Review of minibinder variants against a Burkholderiaceae DUF1488 domain-containing protein

Target, a DUF1488 domain-containing protein or one domain of it: MALQFPNPSRSYDASRHCVCFWGYDNSREITFLVDEAMLRNLQPGVESNERSILGAFDQGREKILEIAKKLYVSGPQNRYSIS

Starting minibinder, 94 residues: SSEFEKEFDEFYKKIWDPGLFRLVFRLRKYILERHERGEPVTIEELKAVLEKIKSKAKSMSEEEQAEIFRELLGKNVSEEVVKEMVETLRKILQ

Folding the sequences together gives this model.
Amino acid sequence: MALQFPNPSRSYDASRHCVCFWGYDNSREITFLVDEAMLRNLQPGVESNERSILGAFDQGREKILEIAKKLYVSGPQNRYSIS
Amino acid sequence: SSEFEKEFDEFYKKIWDPGLFRLVFRLRKYILERHERGEPVTIEELKAVLEKIKSKAKSMSEEEQAEIFRELLGKNVSEEVVKEMVETLRKILQ
């Protein structure tokens, strides 16, 4: 379990319809992209705007991080999509 | 861990800006090393540098950005580390 999430920050990317967040394998930065559609499934009723989408991410963060930990494989890949 | 390391990590957890958070994560090792060798950076000084970056980094030249990191990281920092920090900042800015 090398992957760590030391800070809760995240970024909404409207053009890609996702939320970006970052994990760290020691000093190595790993980028995760969470599909808006997945957030809608986790939190029904979410609206398609930044505040609502980030709120859905925050409410589902624990589950999203568990998915990210299971998806992550140590190696050359430093960007993962969660959908 | 040291008292400073605990103070740093409490500050770090409160950084809400994703770009600043990602930058500070990379700086952490060097800031802690400064503290260990008796050349500390206070959290207040770090906050001032981060505010300068947040407000002015896009208007700065690459060399101006490098000088910020030279001052922050101290006299013993290699130019390779400074270059790495500038590259990180520029990726965060776009």
């Amino acid at each position: 379990m090398a992957l760590q999430f030391p800070n809760p920050s995240r970024s909404y990317d409207a053009s890609r319809h996702c939320v970006c967040f970052w994990g760290y394998d020691n000093s190595r930065e790993i980028t995760f992209l969470v599909d808006e559609a997945m957030l809608r499934n986790l939190q029904p009723g979410v609206e398609s705007n930044e505040r609502s989408i980030l709120g859905a991410f925050d409410q589902g963060r624990e589950k999203i991080l568990e998915i990210a930990k299971k998806l992550y494989v140590s190696g050359p890949q430093n960007r993962y999509s969660i959908s | 861990s040291s008292e400073f390391e605990k103070e740093f990590d409490e500050f770090y957890k409160k950084i809400w800006d994703p770009g600043l958070f990602r930058l500070v994560f990379r700086l952490r090792k060097y800031i802690l090393e400064r503290h260990e060798r008796g050349e500390p950076v206070t959290i207040e000084e770090l906050k001032a540098v981060l505010e300068k970056i947040k407000s002015k980094a896009k208007s700065m030249s690459e060399e101006e950005q490098a000088e910020i990191f030279r001052e922050l990281l101290g006299k013993n920092v290699s130019e390779e580390v400074v270059k790495e920090m500038v590259e990180t900042l520029r990726k965060i800015l776009q």

The site combines the target's strand residues W22, Y24 and E29 with its loop residues P6 to R10, N26 and S27. From the binder's second helix, P18 rests on target W22, F21 lies against target N7, W22 and Y24, and F25 covers target P6, Y24 and S27. Binder R22 leans on target W22 and forms a salt bridge with target E29.

In the binder's first helix, Y12 sits against target P6 and N7, and in the following loop W16 meets target P8 and R10. Binder Y12 and I15 both make backbone hydrogen bonds to target N7. All structures and binding effects here are model predictions, and experiments might show otherwise.

Each variant carries binder mutations made on the incumbent, the best design so far. With Y12H+K13W+F25Q, predicted affinity is lower than the starting design's. The variant has no reliable pose, so its contacts are unknown. Polar glutamine may be a poor substitute for the ring against target P6 and Y24, but the three effects cannot be separated.

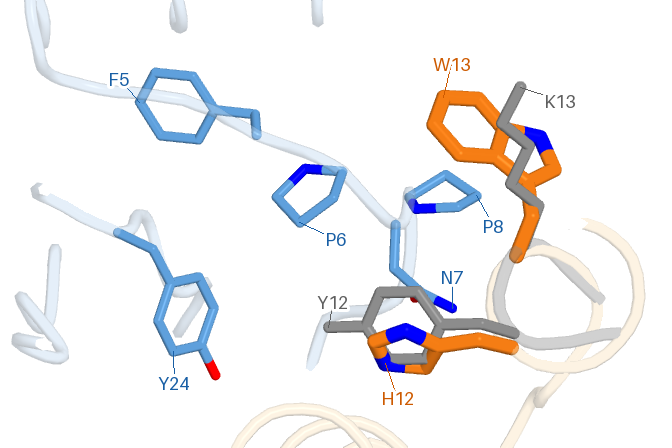
K13W and Y12H overlaid on the incumbent's pose, with old side chains in gray, new ones in orange, and target F5, P6, N7, P8 and Y24 in blue. Throughout, dashed lines are the polar contacts of just the one model drawn; the text follows the consensus of the predictions, so the two can differ.

I15T+F25V+R26K also lowers predicted affinity, and its placement is uncertain. Binder I15 bonds through its backbone and R26 only grazes target E29, so shrinking F25 to valine is a plausible cause, though not an isolated one.

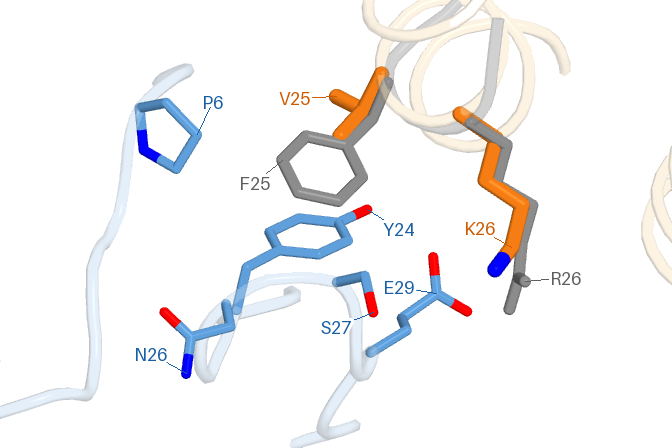
F25V and R26K overlaid on the incumbent's pose, near target P6, Y24, S27 and E29.

For F25I alone, predicted affinity is lower. No dependable pose emerges, but isoleucine is still hydrophobic, which suggests that the surface around target P6 and Y24 prefers a flat ring to a branched chain.

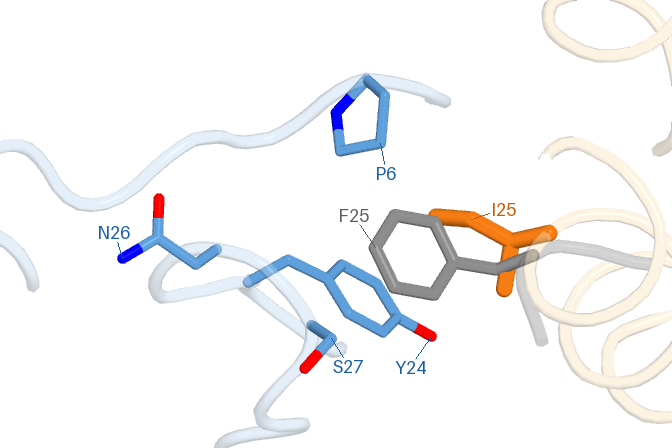
F25I beside target P6, Y24, N26 and S27.

K13E, in the first helix, gives lower predicted affinity. The lysine only brushes target P6, N7 and P8, and the variant cannot be placed reliably, so contacts do not explain the loss. A negative charge may be unfavorable near the helix's C-terminal end.

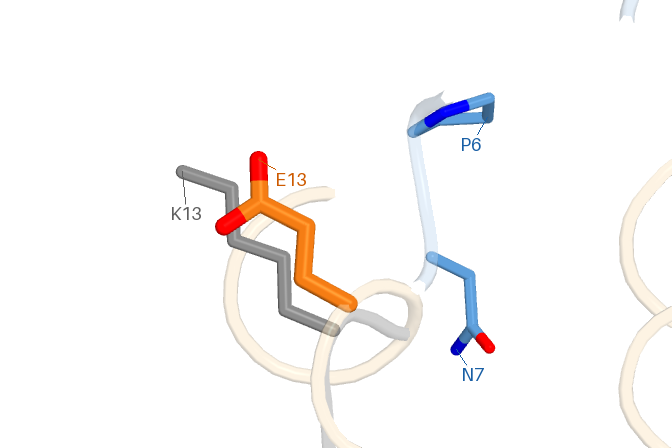
K13E beside target P6 and N7.

With W16E, predicted affinity is much higher, and this variant becomes the incumbent. The tryptophan's packing against target P8 and R10 disappears, and the glutamate scarcely reaches target S9. Meanwhile, binder K13 gains a backbone hydrogen bond to target N7. Removing the bulky ring may let the neighboring backbone settle against the target loop.

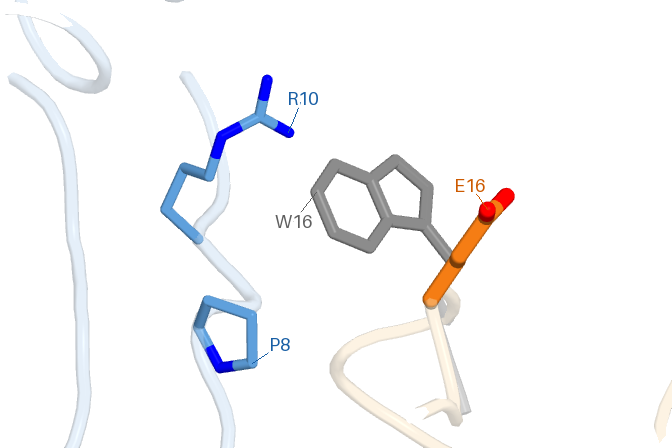
W16E with target P8 and R10.

E16D+F25Y+R26A has higher predicted affinity still, and all three mutations carry forward. Binder F25 lay against target Y24 and S27, whereas Y25 meets target P6 and Y24 and hydrogen-bonds to the backbone of target N26. Tyrosine keeps the ring while adding a hydroxyl suited to such a bond. Binder D16 remains marginal at target S9, and A26 loses a glancing contact with target S27. This variant alone cannot apportion the gain.

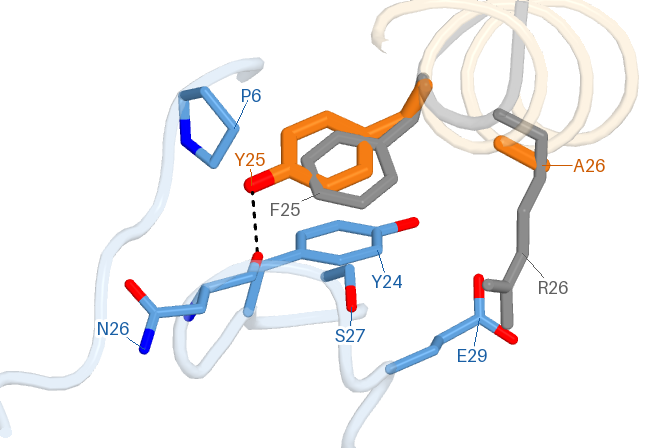
F25Y and R26A with target P6, Y24, N26, S27 and E29.

Predicted affinity falls far below the new incumbent's with Y12V+P18K+F21Y, and no trustworthy pose remains. Three packing residues change together: Y12 on target P6, P18 on target S9 and W22, and F21 on target P6, N7 and Y24. A long, charged lysine or an added hydroxyl may fit these close contacts poorly.

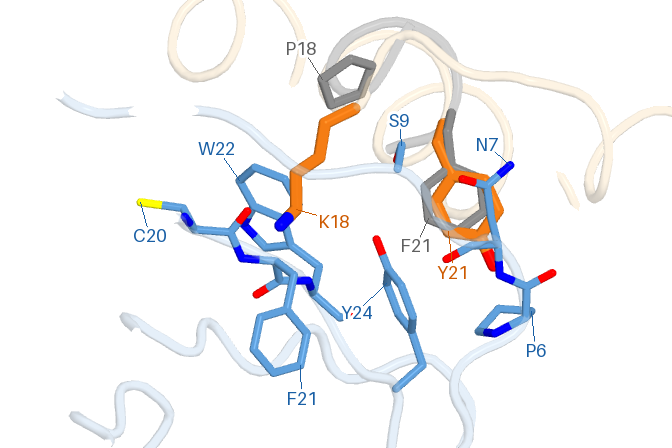
P18K and F21Y overlaid on the incumbent's pose, near target P6, N7, S9, W22 and Y24.

F21I+R22A+Y25E likewise leaves predicted affinity much lower, with the pose unresolved. It removes both rings that meet target P6 and Y24, along with the arginine that pairs with target E29. Any of these losses could contribute.

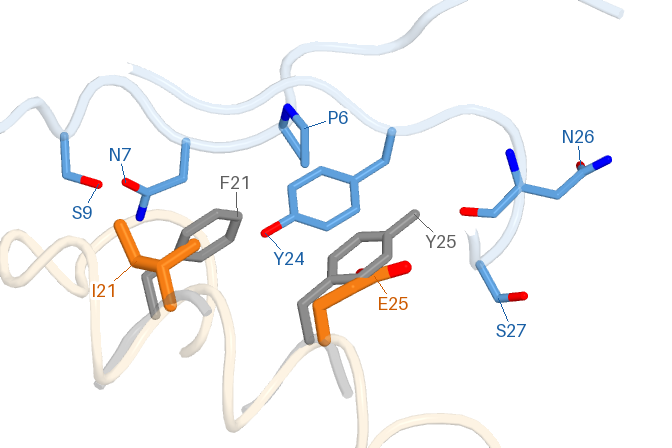
Y25E and F21I overlaid on the incumbent's pose, near target P6, N7, Y24 and N26.

The reversion Y25F lowers predicted affinity. Phenylalanine still covers target P6 and Y24 and also reaches target S27, but the hydrogen bond to target N26 is gone. Since only the hydroxyl differs, that bond probably accounts for tyrosine's advantage, and Y25 stays.

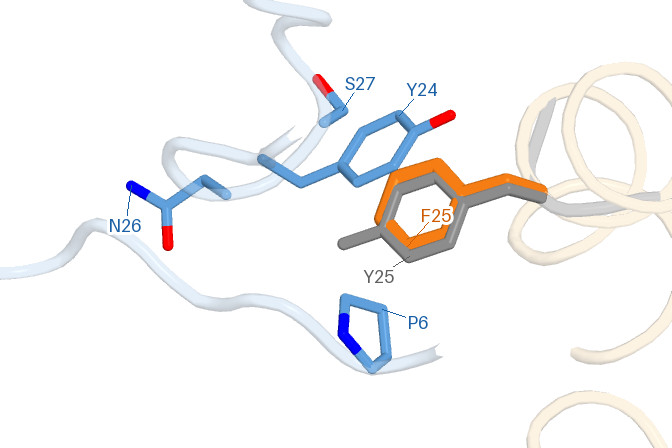
Y25F beside target P6, Y24, N26 and S27.

For K13E+G38K+G74S, predicted affinity is much lower and the binding geometry is uncertain. Binder K13 now bonds to target N7 through its backbone, which glutamate could also do, yet K13E was already unfavorable in the starting design. The two loop glycines have no stable target contact, so any cost of replacing them may come through the binder's fold.

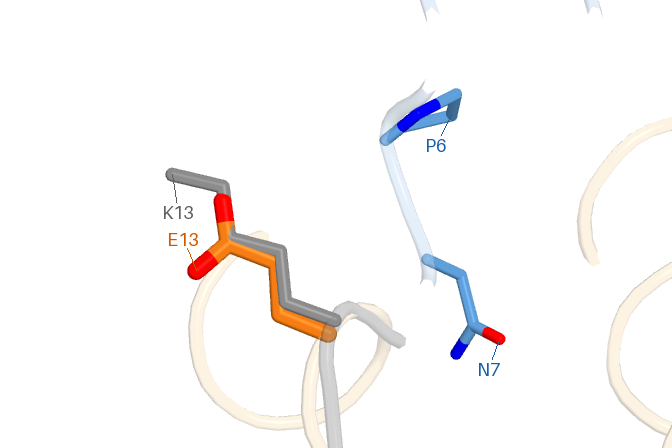
K13E overlaid on the incumbent's pose, near target P6 and N7.

Y12L yields higher predicted affinity and joins the incumbent. Leucine keeps the backbone hydrogen bond to target N7 but gives up tyrosine's packing against target P6. The ring appears dispensable, although the contacts do not show why leucine does better. Its strong preference for helices is one possibility.

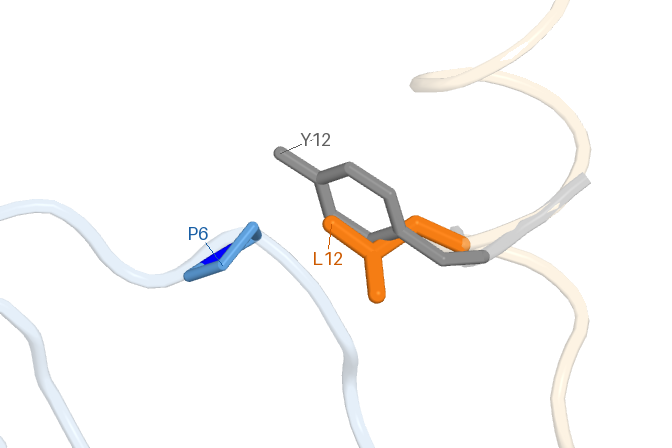
Y12L beside target P6.

Against this incumbent, K14S+F21L+R22L has much lower predicted affinity and no reliable pose. Binder K14 hardly touches target N7, so the leucines are the likelier cause. One replaces the ring against target P6, N7 and Y24, and the other cannot form the salt bridge to target E29.

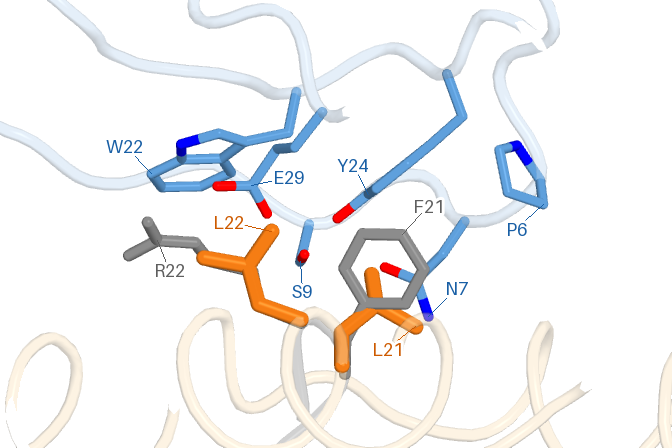
F21L and R22L overlaid on the incumbent's pose, near target P6, N7, W22, Y24 and E29.

Predicted affinity is also far lower with I15Y+F21S+K91H, which cannot be placed with confidence. Serine is too small to reproduce the packing of binder F21, and tyrosine might disturb the loop that bonds to target N7. Binder K91, in the fifth helix, only skims target E29.

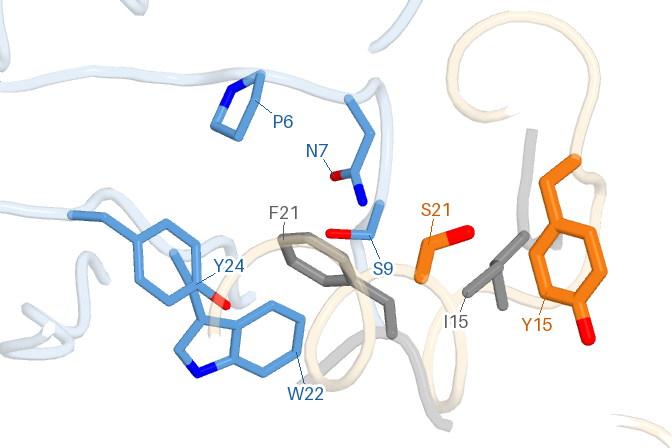
F21S and I15Y with target P6, N7, S9, W22 and Y24.

K13E+Y25I+L73A brings much lower predicted affinity and an undetermined pose. It repeats an unfavorable charge reversal and removes both the ring and the hydroxyl at binder position 25. Binder L73, in the fourth helix, makes no lasting target contact but may support the fold.

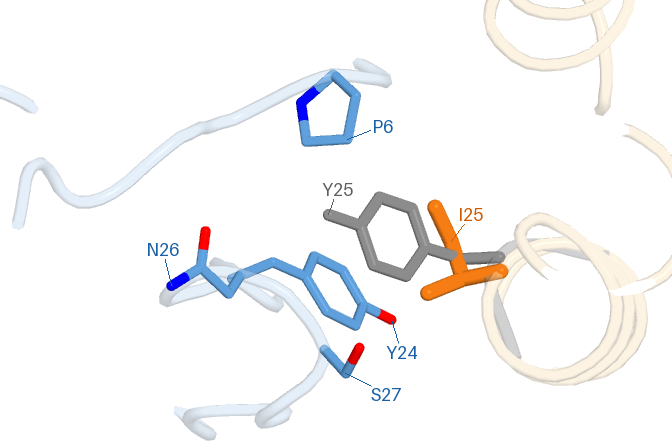
Y25I overlaid on the incumbent's pose, near target P6, Y24, N26 and S27.

With K14E+Y25I+V49M, predicted affinity is again much lower, and the new contacts are unknown. Binder K14 is peripheral and V49, in the third helix, has no consistent target contact. That points toward the loss of Y25, in line with the single mutations there, though the other changes may add to it.

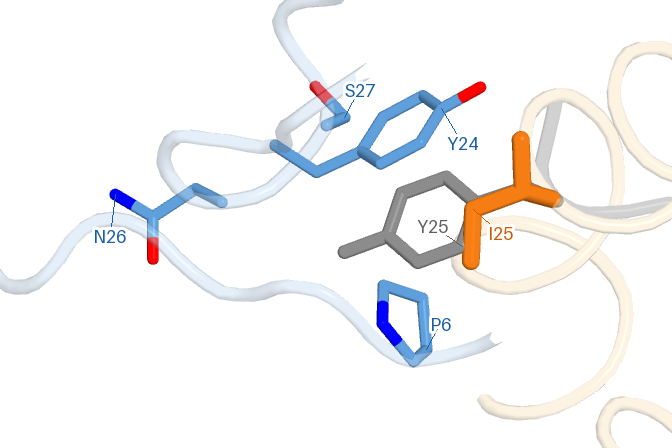
Y25I beside target P6, Y24, N26 and S27.

F21I by itself makes predicted affinity much lower, and no credible pose survives. Hydrophobicity alone seems insufficient against target P6, N7 and Y24, where the broad phenyl ring probably supplies the fit. This agrees with the large losses in every combination that altered binder F21.

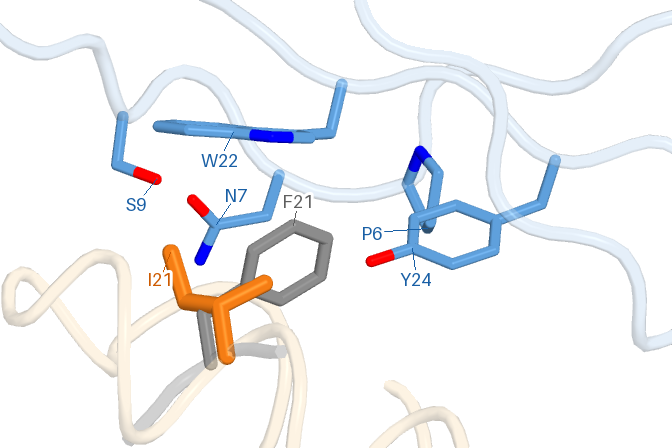
F21I overlaid on the incumbent's pose, near target P6, N7, S9, W22 and Y24.

K14S leaves predicted affinity essentially unchanged, and the incumbent stays. Lysine and serine both just graze target N7. This tolerance suggests that the earlier loss with K14S+F21L+R22L came from one or both leucines.

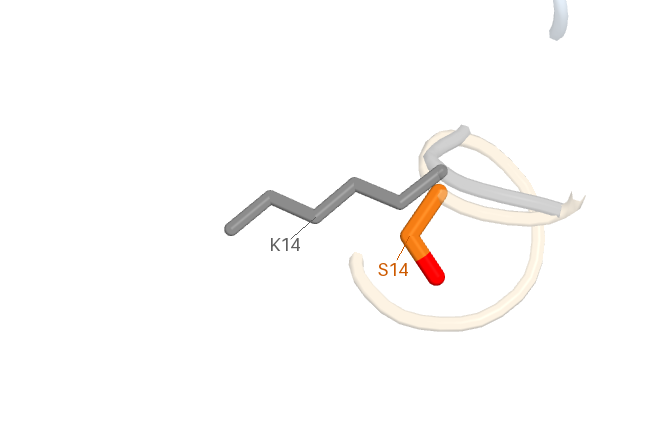
K14S, with no target residue near enough to be drawn.

The best design overall is the starting binder with Y12L+W16D+F25Y+R26A, and its predicted affinity is much higher than the start's, with a confidently modelled interface.

Its sequence: SSEFEKEFDEFLKKIDDPGLFRLVYALRKYILERHERGEPVTIEELKAVLEKIKSKAKSMSEEEQAEIFRELLGKNVSEEVVKEMVETLRKILQ

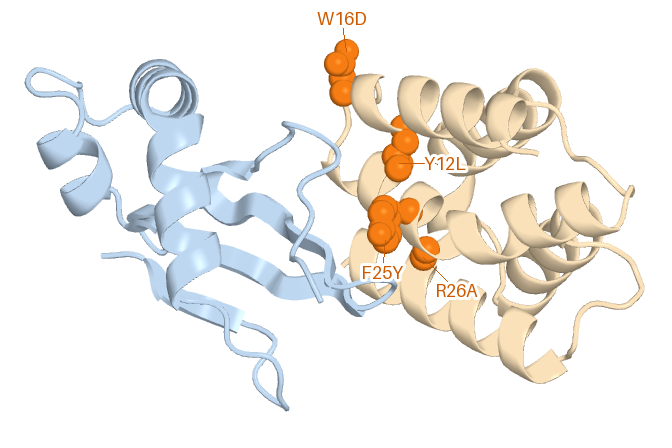
The whole final complex, with the target in pale blue, the binder in pale orange, and side chains that differ from the start as orange spheres.

The predictions favor two aromatic residues on the binder's second helix, both against target P6 and Y24. Position 21 does best with phenylalanine, and position 25 with tyrosine, which also bonds to the backbone of target N26. Beside them, binder P18 and R22 cover target W22, and R22 pairs with target E29. Proline and arginine are sensible to keep, although they were changed only alongside F21.

Target N7 is held by backbone hydrogen bonds from binder positions 12, 13 and 15. Here the predictions prefer leucine to tyrosine at 12 and a smaller, acidic residue to tryptophan at 16, while 14 accepts lysine or serine. They disfavor glutamate at binder position 13, the loss of the hydroxyl at 25, and trading either ring at 21 or 25 for an aliphatic side chain.